# Reading the interface between a minibinder and a GNAT acetyltransferase

The target was a GNAT family N-acetyltransferase from Bacillota, possibly just one domain of the protein. The site consisted mainly of its C-terminal β-strand and the helix preceding it.

Target sequence: MIQYKRCSEVSIDLVYKAFKDGFSDYIIKMEVSKEDFIKRFFGPEGNMLEHSFLALDGDKSVGVILGGIKDYESIKTMRCGTLAVHPNYRGIGVSQKLFELHKEEALQHGCKQLFLEV

Starting minibinder, 77 residues: MTRWRFTVTVDGETKIIVRPDRDVNRIDFINAGVQLEIRRIGPRAFRLTIDLDAPPEAAEAARRMTSVSWTAERLPN

Predicted starting complex, target first:
């Protein structure tokens, strides 16, 4: 059974693991250390653990959506920093549920738009 | 001239758009009622914007939607 939790309620190690595993089949030779992940995603990119969600299968982190709330041209905006799902857990609704949580968080905080980037 | 294929799915309705990389594109999903905008924000980066507030009918559809997936693929010359 997949459980969903705010990233602020779990160890940052689980958040990093979901990110790393979710991109493991991208063939991207980008090995991002935990330190660099934290600096980049929760620094200038503006993601916030309290607005981000993790998917867990027992003690295994299998998906993550990072979100951050900021004004863009005076419009309160939820920006999706990443959405990643472990390759073996794709096609079973994990990304859909993570996106639903992300959108509900945006609505609850009065965001007027979503940014999704690729 | 570089071309990009955008594939966007909202609640099971898929739109595929092939455009030059400078174009701003609006996509209307007929069944879902959702509108979104695709804009280039870097050499290999695009932003999809979904308005949650206006116009009223599309914004309500965006608040109701349950899934979105999106990809962008650069096409060979």
């Amino acid at each position: 059974m997949i459980q969903y939790k705010r990233c602020s309620e779990v160890s940052i190690d689980l958040v990093y693991k979901a990110f790393k595993d979710g991109f493991s089949d991208y063939i991207i030779k980008m090995e991002v250390s935990k330190e660099d992940f934290i600096k980049r995603f929760f620094g200038p990119e503006g993601n916030m653990l309290e607005h981000s969600f993790l998917a867990l299968d027992g003690d295994k982190s299998v998906g993550v959506i990072l979100g951050g709330i900021k004004d863009y041209e005076s419009i309160k905006t939820m920006r999706c920093g990443t959405l990643a799902v472990h390759p073996n857990y794709r096609g079973i609704g994990v990304s859909q549920k993570l996106f639903e949580l992300h959108k509900e968080e945006a609505l609850q905080h009065g965001c007027k738009q979503l940014f999704l980037e690729v | 001239m570089t071309r990009w294929r955008f594939t966007v799915t909202v609640d099971g309705e898929t739109k595929i758009i092939v455009r030059p990389d400078r174009d701003v594109n609006r996509i209307d999903f007929i069944n879902a009622g959702v509108q979104l905008e695709i804009r280039r924000i870097g050499p290999r980066a695009f932003r999809l914007t979904i308005d949650l507030d206006a116009p009223p009918e599309a914004a309500e559809a965006a608040r109701r939607m349950t899934s979105v997936s999106w990809t962008a693929e650069r096409l060979p010359n």

All structures and binding effects described here were computed, and none was measured.

In the starting model, the binder's fifth strand and the following loop paired with the target's strand: binder F46, L48, I50 and L52 made backbone hydrogen bonds to target V118, L116, L114 and K112, respectively. Alongside, the binder's helix and the stretch after it met target F99, K103 and L107. Each candidate was made from the current lead, initially this design, and compared with it.

## S69T

Introducing S69T brought a decline in predicted binding. Neither serine nor threonine at this position in the binder's sixth strand made a lasting contact with the target, so the contacts did not explain the loss.

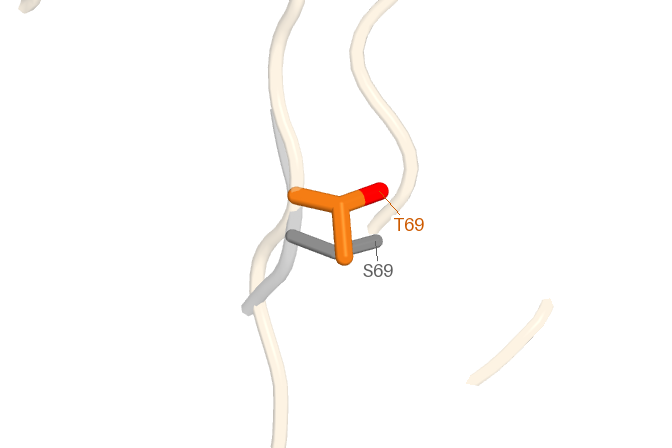
S69T, with no target residue near enough to draw; close-ups show the old side chain in gray, the new one in orange and target residues in blue. Dashes in these pictures mark polar contacts in a single prediction; the text goes by what most predictions agree on, which may be fewer bonds.

## R47E+L48D+S67E

R47E+L48D+S67E left a far weaker predicted binder, with no reliable pose. Binder R47 had formed a salt bridge with target E117, L48 had packed against target L116, and S67 had grazed target Q96 and F99. An acid facing E117 and another against a leucine were plausible liabilities, although neither was tested alone.

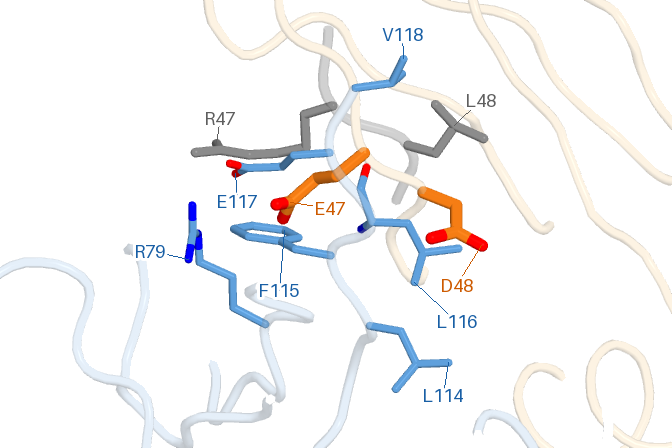
R47E and L48D, laid onto the earlier pose, beside target R79 and L114 through V118.

## I41H+R47V+L48A

After I41H+R47V+L48A, the binder was predicted to hold the target more loosely than the current lead did. Binder H41 lay against target F115, whereas I41 had met E117. V47 still touched F115 but could not form the salt bridge, and A48 kept its backbone bond to target L116 without the packing. Binder F46 also lost its bond to target V118. A new salt bridge from binder R39 to target E73 apparently could not offset these losses.

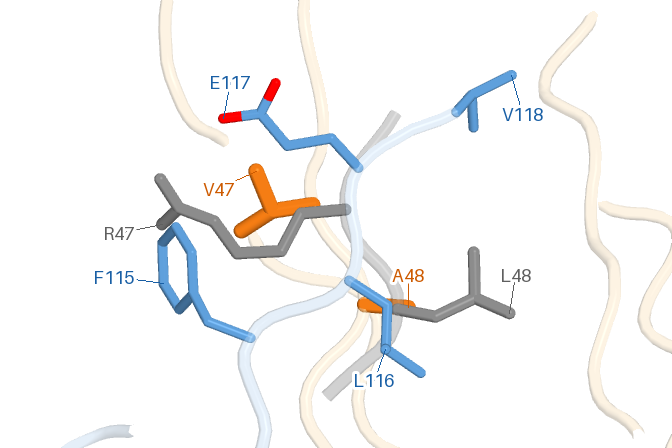
R47V and L48A beside target F115, L116, E117 and V118.

## R47L+L52M+V68I

The prediction placed R47L+L52M+V68I far below the current lead. Binder M52 retained the leucine's contacts with target L107 and K112 through L114, and I68 stayed on target F99. L47 kept target F115 but lost E117. The missing salt bridge may have contributed, but the contacts hardly accounted for so large a drop.

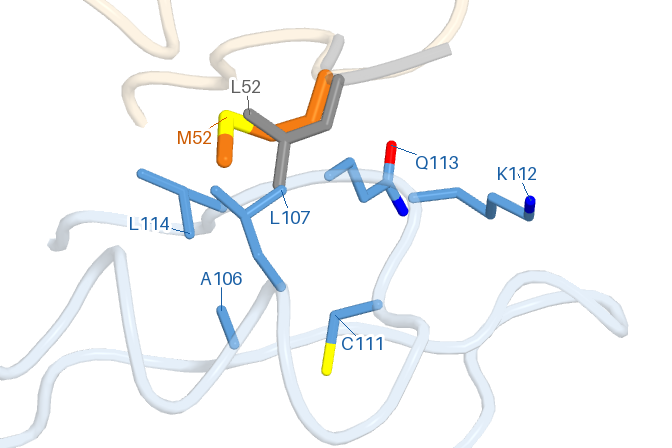
L52M among target A106, L107 and C111 through L114.

## R22G

Predicted affinity after R22G was sharply reduced, and the binder could no longer be placed with confidence. R22 sat in a binder loop with no persistent target contact, so any effect was presumably indirect, perhaps through glycine loosening the fold.

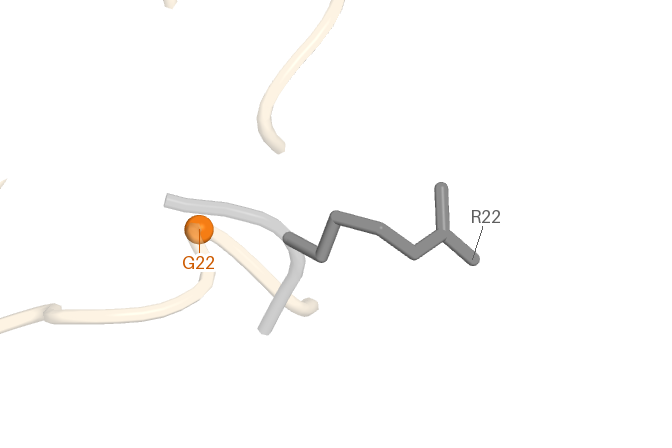
R22G, laid onto the earlier pose, with no target residue close enough to draw.

## I50F+D53Y+R63Q

I50F+D53Y+R63Q greatly weakened modelled binding and left the pose uncertain. Binder I50 had packed against target L114, D53 had formed a salt bridge with target K112, and R63 had met target K103 and L107. Crowding by the phenylalanine or loss of the charge pair could have been responsible; the effects were not separable.

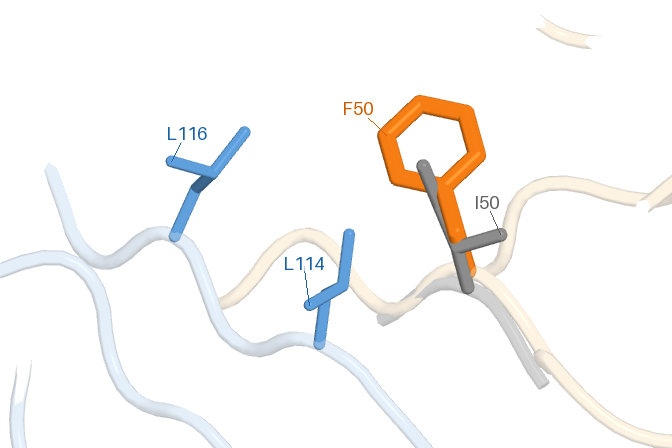
I50F beside target L114 and L116.

## M65I

Introducing M65I produced a decline in computed binding. In the loop after the binder's helix, isoleucine preserved the packing against target F99 and the backbone bond to target K103, but binder A62 lost its own bond to K103. A β-branched residue may have fitted this turn less easily than flexible methionine.

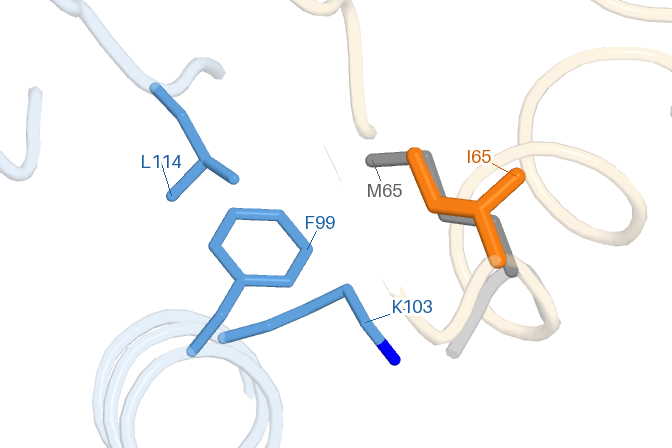
M65I beside target F99, K103 and L114.

## L48F

L48F left the design about as good a binder in the prediction. The phenylalanine kept the backbone bond and packing at target L116 and also reached V118, while binder W70 gained a hydrogen bond to the backbone of target E117. There seemed to be room for a ring, but the added contacts brought no clear advantage, and the change was not kept.

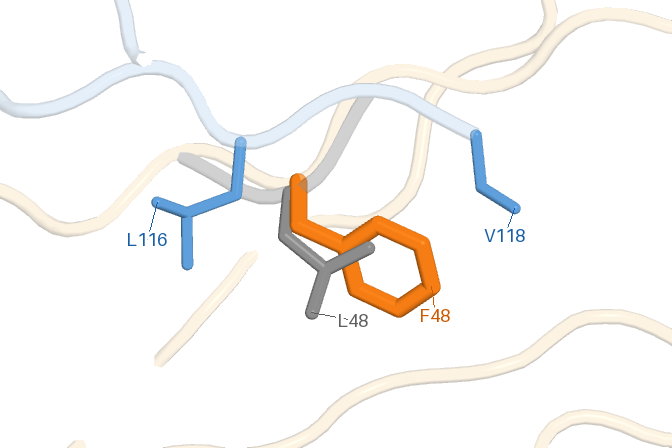
L48F beside target L116 and V118.

## R47F

After R47F, the binder's predicted hold was looser than the current lead's. The ring packed against target R79, F115 and E117, but the salt bridge to E117 was gone. Binder F6 and F46 gained packing with target V118 and binder R39 paired with target E73, while binder I41 and T49 lost target E117 and Q113, respectively. This single change suggested that arginine's charge offered something hydrophobic packing could not replace.

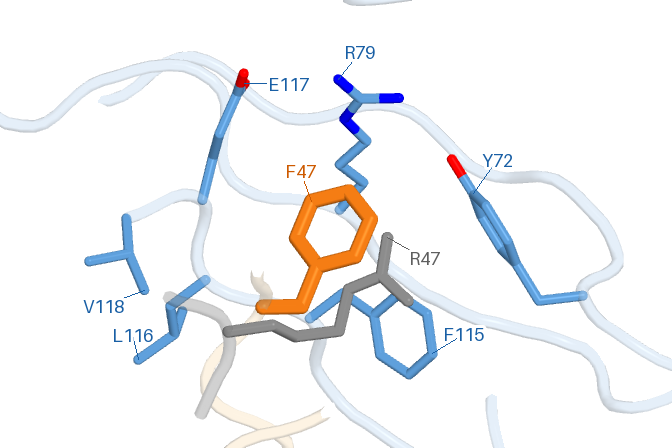
R47F among target Y72, R79 and F115 through V118.

## M65D

Modelling placed M65D far below the current lead, without a dependable pose. The binder's methionine had rested on target F99 while its backbone bonded to K103. A short, charged aspartate was probably a poor partner for that aromatic ring, even with a lysine nearby.

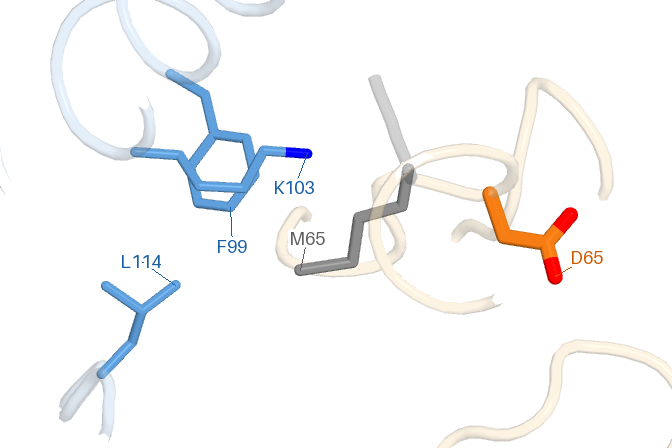
M65D, laid onto the earlier pose, beside target F99, K103 and L114.

## I50M

Computed affinity after I50M was greatly reduced. Methionine made the same backbone bond and packing contact with target L114, so the contacts gave no explanation. Isoleucine's β-branched shape favors strands and may have steadied this part of the pairing.

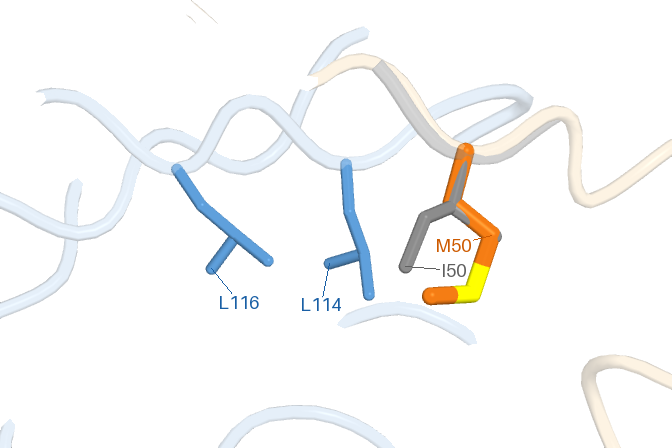
I50M beside target L114 and L116.

## R44Y+F46I+L52A

R44Y+F46I+L52A severely weakened predicted binding, and no trustworthy pose emerged. Binder R44 had only brushed target V118, and F46 had bonded to it through the backbone. L52 had nestled against target L107, K112, Q113 and L114, so trimming it to alanine was a likely cause, though not an isolated one.

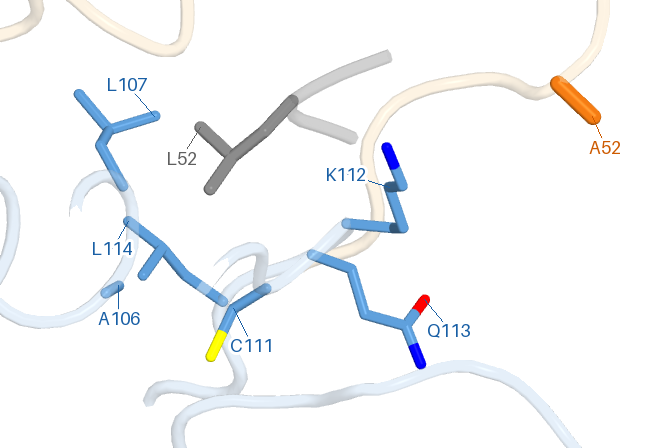
L52A, laid onto the earlier pose, among target A106, L107 and C111 through L114.

## F46D+I50F+A62W

Introducing F46D+I50F+A62W gave a steep decline in predicted binding and an unresolved pose. The original binder residues had made backbone bonds to target V118, L114 and K103, respectively. Aspartate is a poor strand former, and either new ring might have crowded the interface. Both candidates containing I50F fared badly, but each carried other changes.

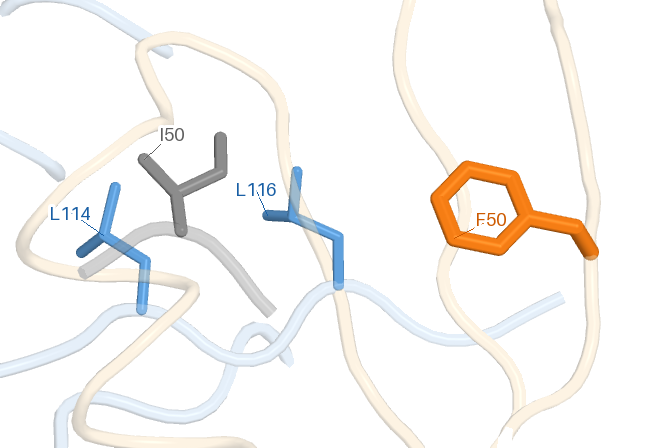
I50F, laid onto the earlier pose, beside target L114 and L116.

## A62E

A62E left a weaker binder in the model. The alanine, in the binder's helix, had bonded to target K103 through its backbone. Glutamate formed no salt bridge and scarcely reached that lysine, and binder M65 lost its packing against target F99. Local geometry seemed to matter more here than complementary charge. The starting design remained the current lead.

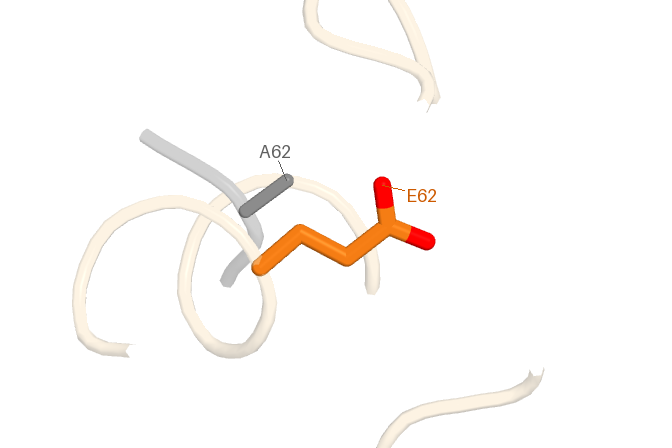
A62E, with no target residue close enough to draw.

## E37R+T49I+S69T

After E37R+T49I+S69T, the binder was predicted to hold the target more tightly than the current lead did. On the binder's fourth strand, R37 just reached target Q113, where E37 had made no stable contact, and R39 gained a salt bridge to target E73. Binder I49 packed against target Q113 and F115 as threonine had, perhaps offering the ring a better hydrophobic surface.

T69 still made no lasting contact, and S69T alone had been unfavorable, which pointed toward the other two changes without distinguishing them. All three were carried forward.

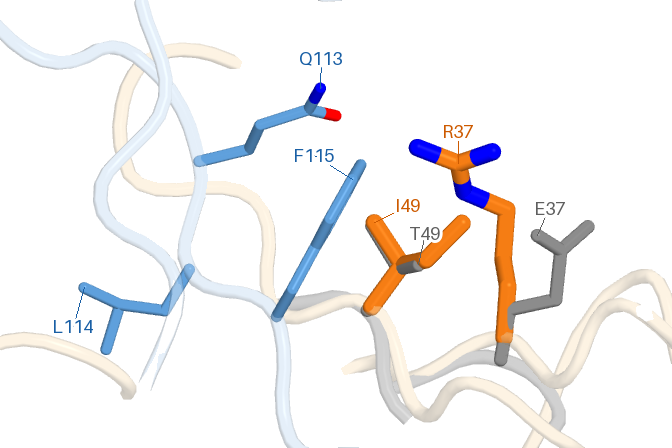
T49I and E37R beside target Q113, L114 and F115.

## W70Y

The prediction placed W70Y below the current lead. In that lead, W70 on the binder's sixth strand hydrogen-bonded to the backbone of target L116 and packed against L116, E117 and V118. Tyrosine kept all but the E117 contact. The broader indole probably covered this end of the target strand better, and tryptophan was retained.

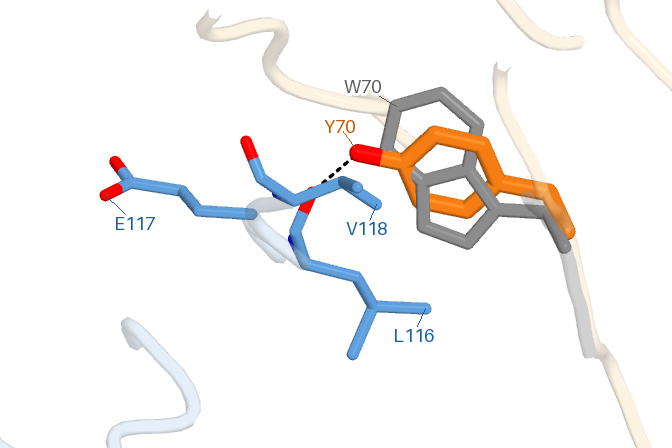
W70Y beside target L116, E117 and V118.

## P20D

Predicted affinity after P20D was improved. Neither residue, in the binder's second strand, made a sustained target contact. Elsewhere, binder R37 gained a hydrogen bond to target Q113, D53 a backbone bond to target K112, and M65 packing against target K103. The R39 salt bridge to target E73 disappeared, as did the packing of binder R63 against target L107 and of W70 against target E117. Replacing proline restores a backbone NH, which may have regularized the binder's sheet and resettled the interface. The change was kept.

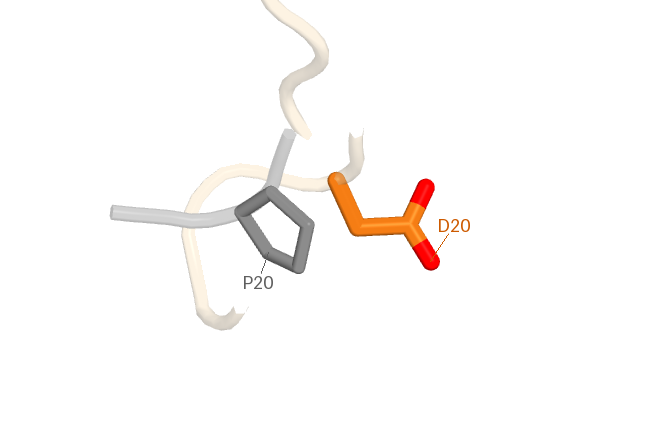
P20D, with no target residue close enough to draw.

## The design with P20D+E37R+T49I+S69T

The best design overall carried P20D+E37R+T49I+S69T. It was predicted to bind far better than the starting design, with a confidently modelled interface.

Final sequence: MTRWRFTVTVDGETKIIVRDDRDVNRIDFINAGVQLRIRRIGPRAFRLIIDLDAPPEAAEAARRMTSVTWTAERLPN

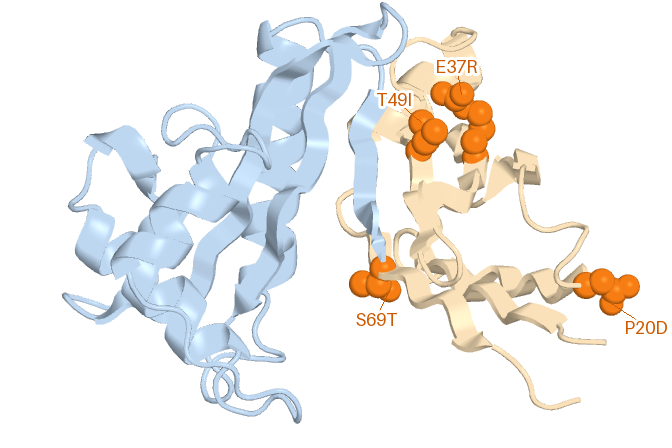
The whole final complex, with the target in pale blue, the binder in pale orange and side chains that differ from the start as orange spheres.

## What this target wanted from a binder

The predictions favored backbone pairing with the target's K112 to V118 stretch through binder positions 46, 48, 50 and 52, supported by well-fitted hydrophobic side chains. Position 48 accepted leucine or phenylalanine, while 50 preferred isoleucine. Leucine at 52 appeared important, though it was only changed in combination. On the strand's other face, arginine at 47 best matched target F115 and E117, and binder I49 and R37 were favored together near target Q113.

Beside the strand, the models preferred alanine at binder position 62 next to target K103, methionine at 65 against target F99, and tryptophan at 70 over target L116 and V118. They disfavored giving up the R47 salt bridge, placing acids against hydrophobic target residues, and trimming the side chains that packed there. Extra contacts alone did not assure a gain. Positions outside the interface counted too: the predictions favored aspartate over proline at binder position 20, and strongly favored arginine over glycine at 22.